# Designing an antibody Fv against a ribonuclease P protein

Target, the ribonuclease P protein component from Katanobacteria (possibly a single domain of it): MLPRQYRLTDDYDYRRVRRLGKIYQTPFFIISFAPSKDPKSIRFGFIVSKKIDKRAVIRNRVTRLMREMVSLSINNIPLGFDFVFIAKARMLNADLSLIKSAFSSFLTSFR

Starting Fv, heavy and light variable domains: VH: QVQLKESGPGILQPSQTLSLTCSFSGFPNSYYIMFVSWIRQPSGKGLEWLAHIDLGNKKYYNPSLKSRLKISKDTSNNQVFLKITSVDTADTATYYCVQTFYGYWGQGTSVTVSS VL: DIVLTQSPGSLAVSLGQRATISCRASESLYGLDFSYLHWYQQKPGQPPKLLIYRDDFRASGIPDRFSGSGSRTDFTLTINPVEADDVATYYCQQDKKNLWTFGAGTKLEIK

Folding the sequences together gives this model.
Amino acid sequence: MLPRQYRLTDDYDYRRVRRLGKIYQTPFFIISFAPSKDPKSIRFGFIVSKKIDKRAVIRNRVTRLMREMVSLSINNIPLGFDFVFIAKARMLNADLSLIKSAFSSFLTSFR
Amino acid sequence: QVQLKESGPGILQPSQTLSLTCSFSGFPNSYYIMFVSWIRQPSGKGLEWLAHIDLGNKKYYNPSLKSRLKISKDTSNNQVFLKITSVDTADTATYYCVQTFYGYWGQGTSVTVSS
Amino acid sequence: DIVLTQSPGSLAVSLGQRATISCRASESLYGLDFSYLHWYQQKPGQPPKLLIYRDDFRASGIPDRFSGSGSRTDFTLTINPVEADDVATYYCQQDKKNLWTFGAGTKLEIK
């Protein structure tokens, strides 16, 4: 479970990260990321559009899957950034192992 | 608090290699040096982009100067480097490094290639 | 290479009036939901300073009298009202293909 301190909570921060951030593509989601104002923080936002699936139960499941991916990887994520994950259609059929592997590839590019 | 500082030779002769260093201080972490451009400006003239280093150590060069340029970084020392080979008087300019998140610029370093 | 053509090369504007600077790109700068077009201000003896990022987003600390507009290939920086502190050279810059180019610059003077 991703604690509240790791959550992007307002529309301004979502827009800032989406518009000013760098973009990394994976088969399952897009990662937009930008420096945080607090160098000791990391925060995460998740977007699952109704274009992915009209059913809220399904969209909530996709969101939970991405949150679990981040939670399991938290100690490997560089501090001082805000991240927004934007789901792609392939998330509907993805499992945690696949998306965690895609996320690990992204994290390696910071090194 | 946050600073980028360029350093270079000041003056050099034609055919030599220009070596420039961009040093980062006061940044909250070393990830800031992953996104750096080099830009130059001859006195009284416009801005010319030279090179960029990005995520995953990916490097980009101005196509008209590409054969003479090499960008690199040292994350341990929070430094980014630019080399320009076979300099000529046309390389006389102020050289800037830029952290490309939010557009932080150094103050610039003057380089003169004397004839 | 994407060429940026700025016009005019210089202009003189009375205090309190509107200044308009154009930048035309040789190909579309439109991406996801923004254009890869930025505006900088450079005062004599100083490095350039970011004014407008990604089309029309004002950088931190930039007053409302600076605005960006345009689409795809045709972009405008507007300064309204012009103040004495605005005497500078203004550059447009693009980074769409991760290859930067700058316009030639526009010098703004008070008449």
């Amino acid at each position: 479970m991703l604690p509240r301190q790791y959550r992007l909570t307002d529309d301004y921060d979502y827009r800032r990260v989406r518009r000013l951030g760098k973009i990394y593509q994976t088969p399952f989601f897009i990662i937009s990321f930008a420096p945080s104002k607090d160098p000791k923080s990391i925060r995460f936002g998740f977007i699952v559009s109704k274009k992915i699936d009209k059913r809220a139960v399904i969209r909530n499941r996709v969101t939970r899957l991405m949150r679990e991916m981040v939670s399991l990887s938290i100690n490997n994520i560089p501090l001082g950034f805000d991240f927004v994950f934007i789901a792609k259609a392939r998330m509907l059929n993805a499992d945690l192992s696949l998306i965690k592997s895609a996320f690990s590839s992204f994290l390696t590019s910071f090194r | 608090q946050v600073q980028l500082k360029e350093s270079g030779p000041g003056i050099l002769q034609p055919s030599q290699t220009l070596s420039l260093t961009c040093s980062f201080s006061g940044f909250p972490n070393s990830y800031y040096i992953m996104f750096v451009s080099w830009i130059r400006q001859p006195s009284g003239k416009g801005l010319e982009w030279l090179a960029h280093i990005d995520l995953g150590n990916k490097k980009y060069y101005n196509p008209s100067l590409k054969s003479r340029l090499k960008i690199s970084k040292d994350t341990s020392n929070n430094q980014v480097f630019l080399k320009i080979t076979s300099v000529d008087t046309a390389d006389t300019a102020t050289y800037y490094c830029v952290q490309t998140f939010y557009g932080y610029w150094g103050q610039g370093t003057s380089v003169t290639v004397s004839s | 290479d994407i060429v940026l053509t700025q016009s005019p090369g210089s202009l003189a504007v009375s205090l309190g009036q509107r200044a308009t600077i154009s930048c035309r790109a040789s190909e579309s700068l439109y991406g996801l939901d923004f254009s890869y077009l930025h505006w900088y201000q450079q005062k004599p003896g100083q490095p350039p300073k970011l004014l407008i990022y990604r089309d029309d987003f004002r950088a931190s600390g930039i007053p409302d009298r600076f605005s960006g507009s345009g689409s795809r290939t045709d972009f405008t920086l507007t300064i309204n009202p012009v103040e004495a502190d605005d005497v500078a050279t203004y550059y447009c810059q693009q980074d769409k293909k991760n290859l930067w180019t700058f316009g030639a610059g526009t010098k703004l003077e008070i008449k």

The site combined a helical stretch around target Arg19 and Leu20, strands carrying Lys22, Phe33 and Phe81, and another helix bearing Phe106, Ser109 and Phe110. The heavy chain covered the aromatic patch, while the light chain lay along target Arg19 to Ile23. Residues are numbered sequentially along each chain, without an antibody numbering scheme.

All structures and binding changes here were computed, not observed. Each trial was compared with the reference, the best design up to that point, and mutations were carried forward only where stated.

## Trial 1

Lysine in place of heavy Tyr31, histidine in place of heavy Tyr32 and proline in place of light Phe34 came out far behind in the prediction. Tyr31 had rested against target Pro78, Phe81 and Phe110, and Tyr32 against target Pro35. The variant had no reliable pose, but charged lysine was plausibly a poor substitute for a ring on this nonpolar surface.

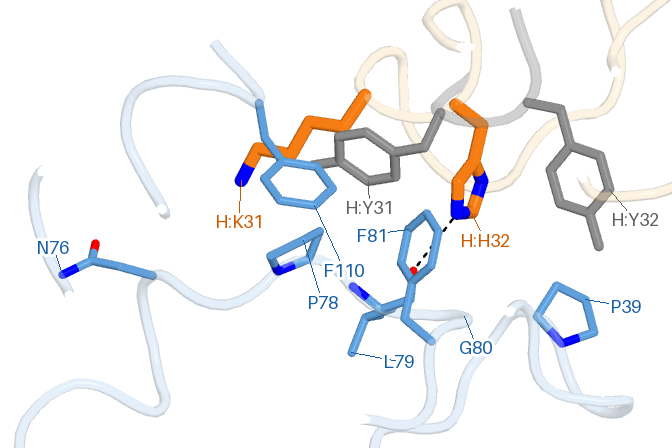
Heavy Tyr31 to lysine and Tyr32 to histidine near target Pro78, Phe81 and Phe110, with old side chains gray, new ones orange and target residues blue. These views use one predicted model apiece and draw its polar contacts as dashes; a bond that most other predictions lack is treated as absent in the text.

## Trial 2

Tryptophan in place of heavy Phe35, leucine in place of heavy Thr100 and methionine in place of light Arg54 were predicted to be very damaging, and left the binding mode uncertain. Arg54 had hydrogen-bonded to the backbone of target Arg19 and Gly21, which methionine's side chain cannot do. Tryptophan may also have crowded target Lys22 and Phe33.

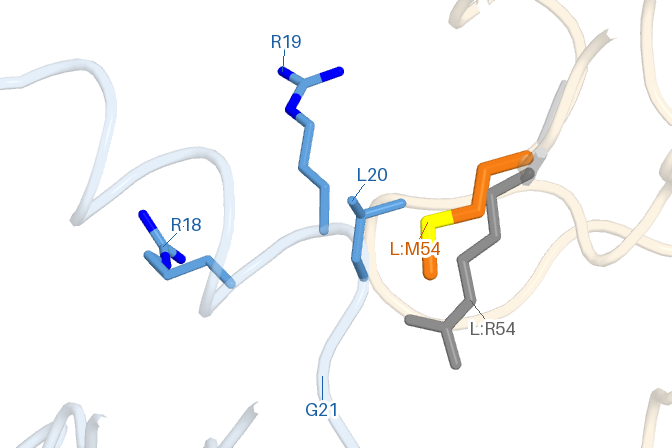
Light Arg54 to methionine, laid onto the earlier pose beside target Arg19 and Gly21.

## Trial 3

The heavy chain received isoleucine in place of Met34, phenylalanine in place of Leu55 and lysine in place of Gly56. This design came out far behind in the prediction and could not be placed confidently. Leu55 had nestled among target Phe33, Phe106, Ser109 and Phe110, while Gly56 made a backbone-to-backbone hydrogen bond with target Ser109. Extra bulk may have disturbed this close approach.

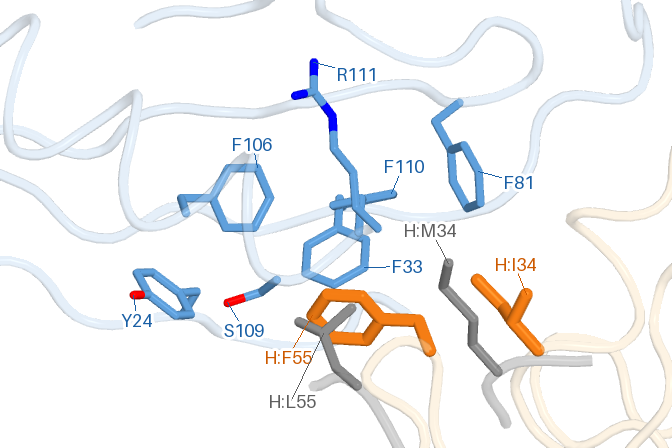
Heavy Leu55 to phenylalanine and Met34 to isoleucine near target Phe33, Phe106 and Phe110.

## Trial 4

With alanine in place of heavy Gly56 and glutamate in place of heavy Thr100, the design came out behind in the prediction. Thr100 had only grazed target Lys22. Glycine permits backbone shapes that even alanine disfavors, which might matter for the bond to target Ser109, but no dependable pose emerged to separate the two effects.

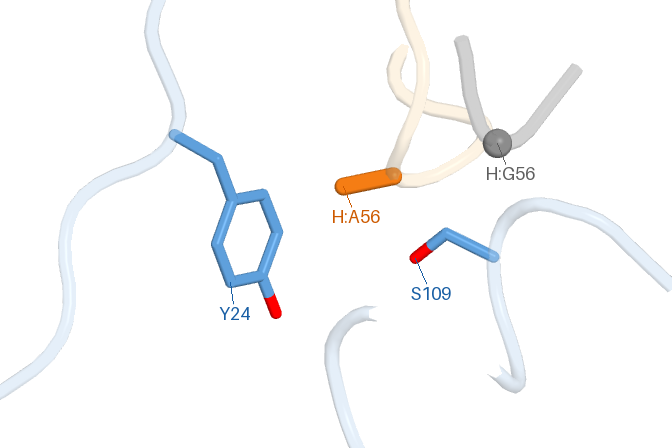
Heavy Gly56 to alanine near target Tyr24 and Ser109.

## Trial 5

Tyrosine in place of Phe35, tryptophan in place of Leu55 and threonine in place of Lys59, all heavy, were predicted to be strongly damaging. Lys59 had made no lasting target contact, whereas the other two both touched target Phe33. Their enlarged replacements may not have fitted together, though the pose was unresolved.

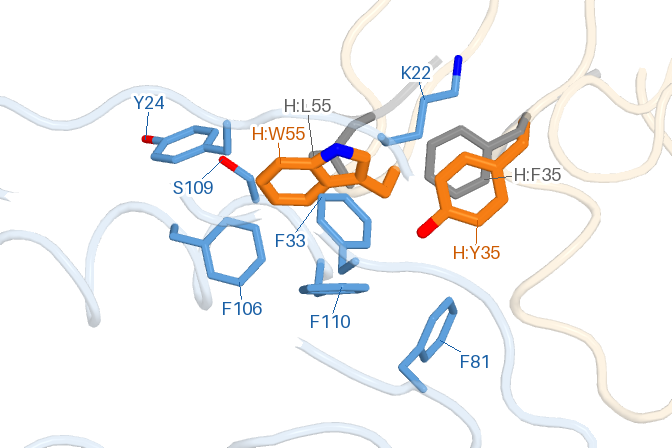
Heavy Leu55 to tryptophan and Phe35 to tyrosine near target Lys22, Phe33 and Phe110.

## Trial 6

Tryptophan in place of both heavy Leu55 and heavy Tyr102 left the design far behind in the prediction, again without a trustworthy pose. Tyr102 had leaned on target Pro35 and hydrogen-bonded to its backbone, a geometry tryptophan would struggle to copy. The repeated loss with a ring at heavy 55 suggested limited room there.

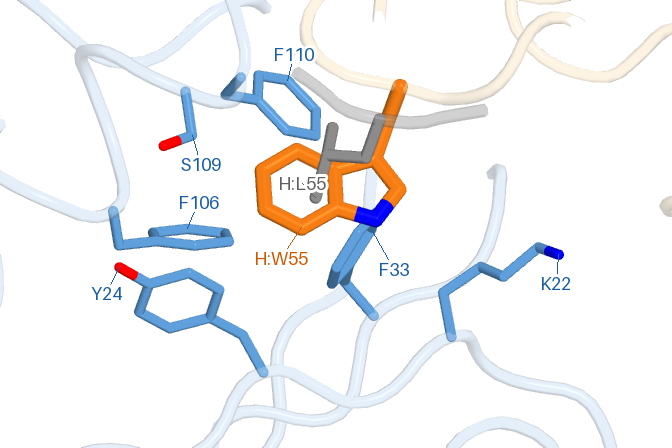
Heavy Leu55 to tryptophan among target Phe33, Phe106 and Phe110.

## Trial 7

Glycine in place of Phe35, phenylalanine in place of Leu55 and glutamine in place of Gly56, all heavy, were predicted to be highly damaging. No clear complex formed in the model. Glycine removed the ring that had covered target Lys22 and Phe33, while the other mutations probably crowded the approach to target Ser109.

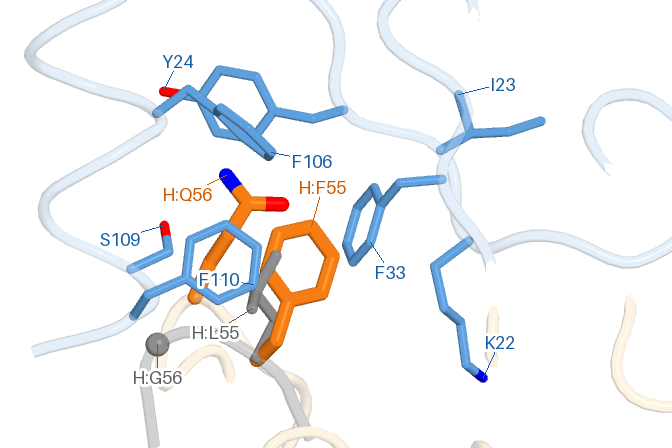
Heavy Leu55 to phenylalanine and Gly56 to glutamine near target Phe33, Ser109 and Phe110.

## Trial 8

Arginine in place of heavy Asn29, serine in place of heavy Asp54 and glutamate in place of light Phe34 came out far behind in the prediction. Asn29 had hydrogen-bonded to the backbone of target Leu79, Asp54 had formed a salt bridge with target Lys22, and Phe34 had brushed target Arg18 and Arg19. With no reliable new pose, the cause remained open.

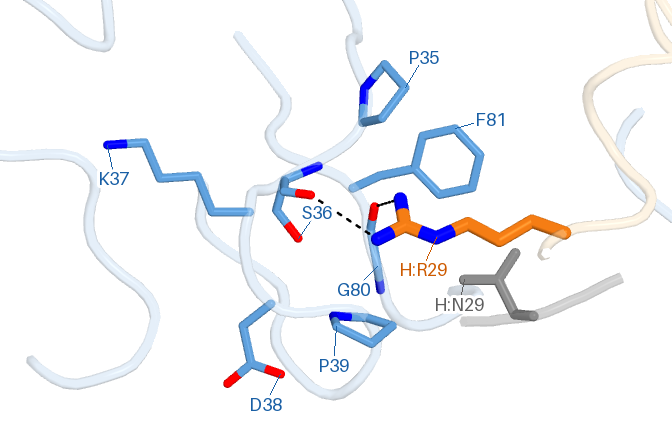
Heavy Asn29 to arginine near target Lys37, Pro39 and Phe81.

## Trial 9

Glutamate in place of heavy Pro28, isoleucine in place of heavy Met34 and phenylalanine in place of light Tyr53 were predicted to be tolerated, with little net change. Glu28 touched target Lys40 instead of Pro39, and Ile34 kept the contact with target Phe110. Phe53 still lay against target Leu20 but lacked the hydroxyl that had bonded to its backbone. At target Arg19, a new salt bridge from light Asp55 may have offset lost packing by light Arg54. The reference stayed unchanged.

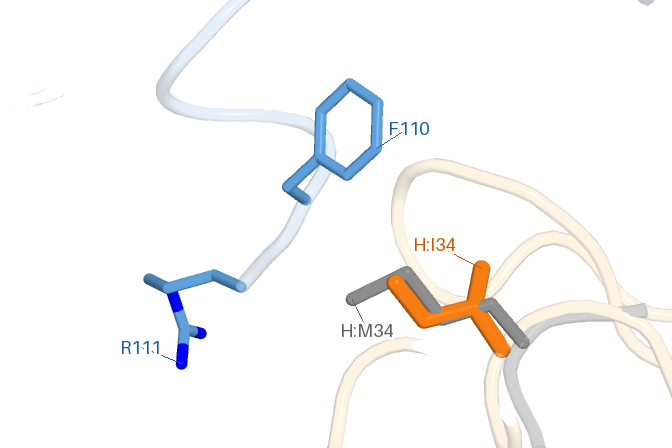
Heavy Met34 to isoleucine beside target Phe110 and Arg111.

## Trial 10

A design with tyrosine in place of both heavy His52 and light Leu32 came out behind in the prediction. His52 had scarcely reached target Lys22, and Leu32 had sat against target Ile23. Either ring may have been too large, but the uncertain pose offered no explanation.

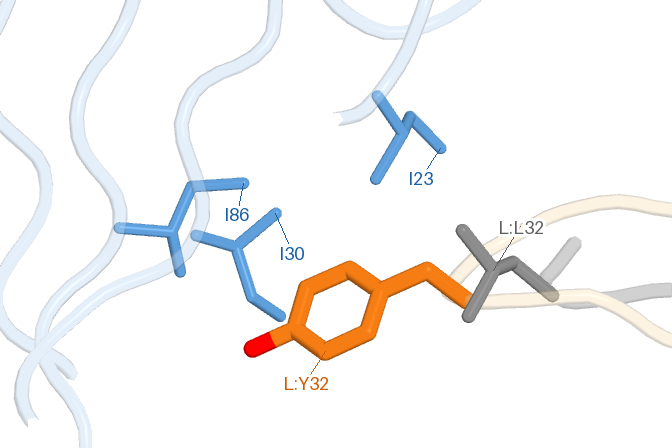
Light Leu32 to tyrosine near target Ile23, Ile30 and Ile86.

## Trial 11

Serine in place of heavy Asp54 and isoleucine in place of heavy Leu55 came out about level in the prediction and were not kept. Isoleucine preserved leucine's contacts with target Phe33, Phe106, Ser109 and Phe110, suggesting that this pocket suited a medium aliphatic side chain. Serine gave up the salt bridge to target Lys22, which therefore appeared dispensable.

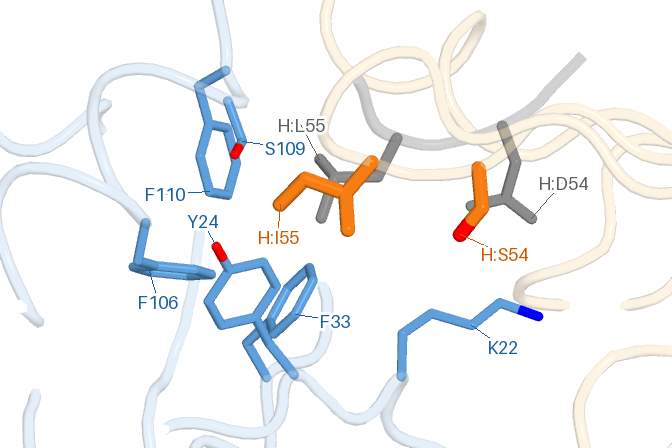
Heavy Leu55 to isoleucine and Asp54 to serine near target Lys22, Phe33 and Phe110.

## Trial 12

Proline in place of Asn29, phenylalanine in place of Tyr31 and aspartate in place of Phe101, all heavy, were predicted to be severely damaging. Phe101 had been central, touching target Gly21, Lys22, Phe33, Ala34, Pro35 and Phe81. Burying a charge there would probably be costly, and proline could not supply Asn29's side-chain hydrogen bond. The variant's pose was unreliable.

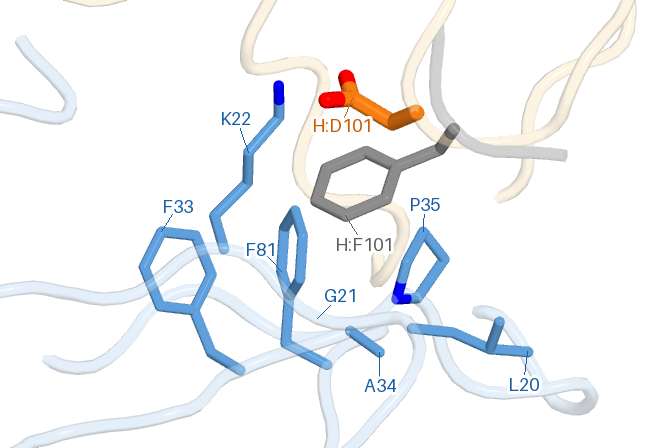
Heavy Phe101 to aspartate, laid onto the earlier pose among target Phe33, Pro35 and Phe81.

## Trial 13

Serine in place of heavy Phe101, phenylalanine in place of heavy Tyr102 and serine in place of light Phe57 came out far behind in the prediction, with no settled pose. The serines removed rings from the central pocket and from target Leu20, and Phe102 had no hydroxyl to offer the backbone of target Pro35. Any of these losses could have contributed.

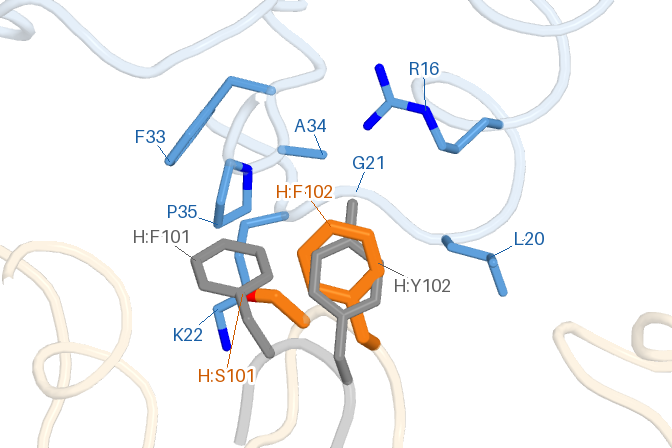
Heavy Phe101 to serine and Tyr102 to phenylalanine near target Phe33 and Pro35.

## Trial 14

Tyrosine in place of heavy Phe35, asparagine in place of light Ser35 and leucine in place of light Ala59 came out ahead in the prediction. Tyr35 kept the packing on target Lys22 and Phe33, Asn35 made no persistent contact, and Leu59 just reached target Leu20. Light Leu32 gained contact with target Gln25, light Phe57 took over packing on target Arg19 from light Arg54, and heavy Asp54 lost its salt bridge.

These shifts did not single out a cause, though they made Tyr35 a less likely culprit in trial 5. All three mutations entered the new reference.

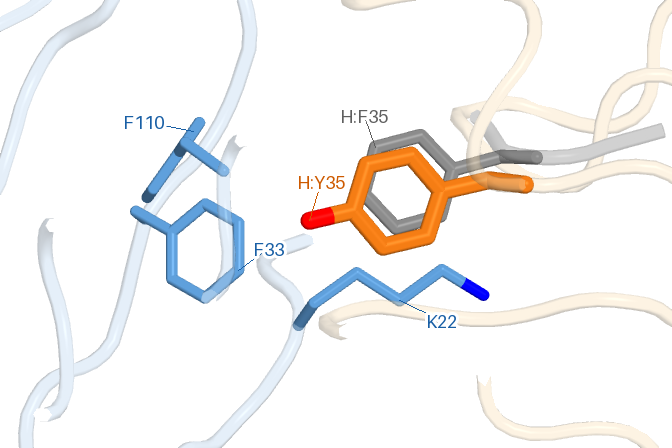
Heavy Phe35 to tyrosine near target Lys22, Phe33 and Phe110.

## Trial 15

Glutamate in place of heavy Thr100 and tyrosine in place of light Gly31 were predicted to be strongly advantageous. Thr100 had by now been hydrogen-bonding to target Lys22, and glutamate turned this into a salt bridge. Light Tyr31 hydrogen-bonded to target Gln25, where glycine had made no steady contact. Heavy Tyr102 also picked up a bond to the backbone of target Pro35, while light Leu32 left target Ile23.

Either new side chain could have driven the gain, and both were carried into the reference. The result cast suspicion on Ala56 in trial 4, although the background differed.

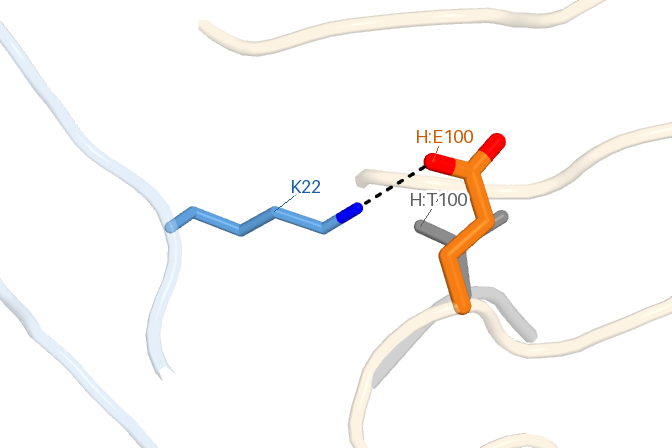
Heavy Thr100 to glutamate beside target Lys22.

## Trial 16

With threonine in place of heavy Gly56, leucine in place of heavy Phe101 and glutamate in place of light Arg54, the design came out far behind in the prediction and lacked a credible pose. Arg54 had been bonding to the backbone of target Arg18 and Gly21, and glutamate cannot donate hydrogen bonds to carbonyls. The contact with target Ser109 and the central pocket may have suffered too.

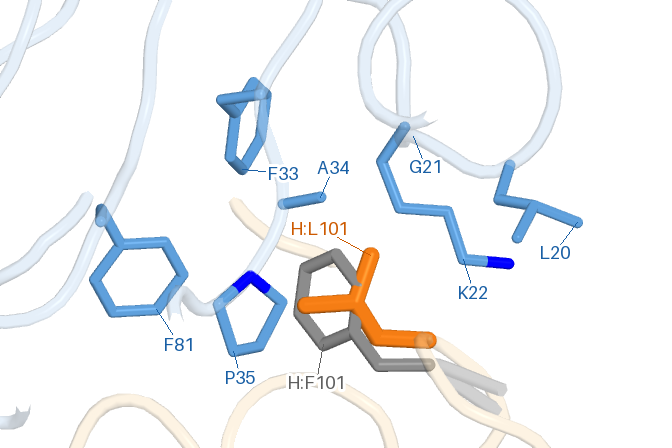
Heavy Phe101 to leucine, laid onto the earlier pose among target Phe33, Pro35 and Phe81.

## Trial 17

Leucine in place of heavy Phe101 and arginine in place of light Tyr36 were predicted to be very damaging. Leucine still touched target Lys22, Pro35 and Phe81 but no longer reached Phe33 or Ala34. Neighboring heavy Tyr102 lost its hydrogen bonds to target Arg16 and Pro35 and its packing on Leu20, and the light chain's gains at target Arg19 and Ile23 did not compensate. Arg36, like the tyrosine before it, only skimmed target Ile23, so an underfilled pocket seemed the likelier cause.

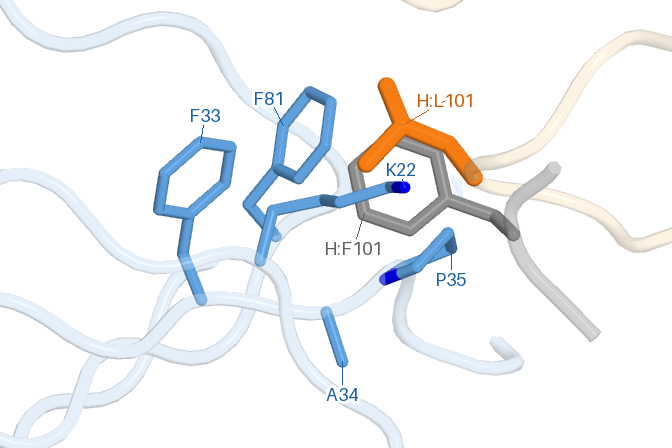
Heavy Phe101 to leucine among target Lys22, Phe33, Pro35 and Phe81.

## Final design

The best design was that of trial 15, with heavy Tyr35 and Glu100 and light Tyr31, Asn35 and Leu59. It came out far ahead of the start in the prediction, with a confidently modelled interface.

Its sequence: VH: QVQLKESGPGILQPSQTLSLTCSFSGFPNSYYIMYVSWIRQPSGKGLEWLAHIDLGNKKYYNPSLKSRLKISKDTSNNQVFLKITSVDTADTATYYCVQEFYGYWGQGTSVTVSS VL: DIVLTQSPGSLAVSLGQRATISCRASESLYYLDFNYLHWYQQKPGQPPKLLIYRDDFRLSGIPDRFSGSGSRTDFTLTINPVEADDVATYYCQQDKKNLWTFGAGTKLEIK

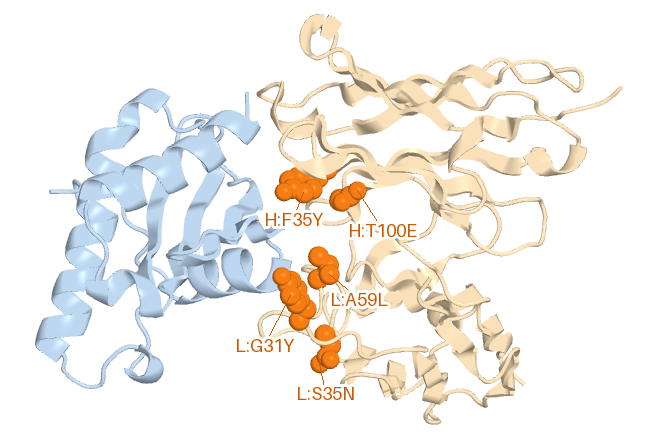
The final complex, with the target pale blue, the binder pale orange and side chains that differ from the start as orange spheres.

## What the target wants from a binder

The predictions favored nonpolar coverage of target Phe33, Pro35, Phe81, Phe106 and Phe110. This came from phenylalanine at heavy 101, tyrosines at heavy 31, 32, 35 and 102, leucine or isoleucine at heavy 55, and methionine or isoleucine at heavy 34. Glycine at heavy 56 preserved the backbone bond to target Ser109.

Around this core, the favored design paired heavy Glu100 with target Lys22, light Tyr31 with target Gln25 and light Asp56 with target Arg19. Light Arg54 held the backbone of target Arg18 and Gly21, while light Tyr53, Phe57 and Leu59 covered target Leu20.

The predictions argued against rings at heavy 55, any side chain at heavy 56, smaller or polar residues at heavy 101, and replacing light Arg54. Every trial combined mutations, so these position-by-position preferences remain inferences.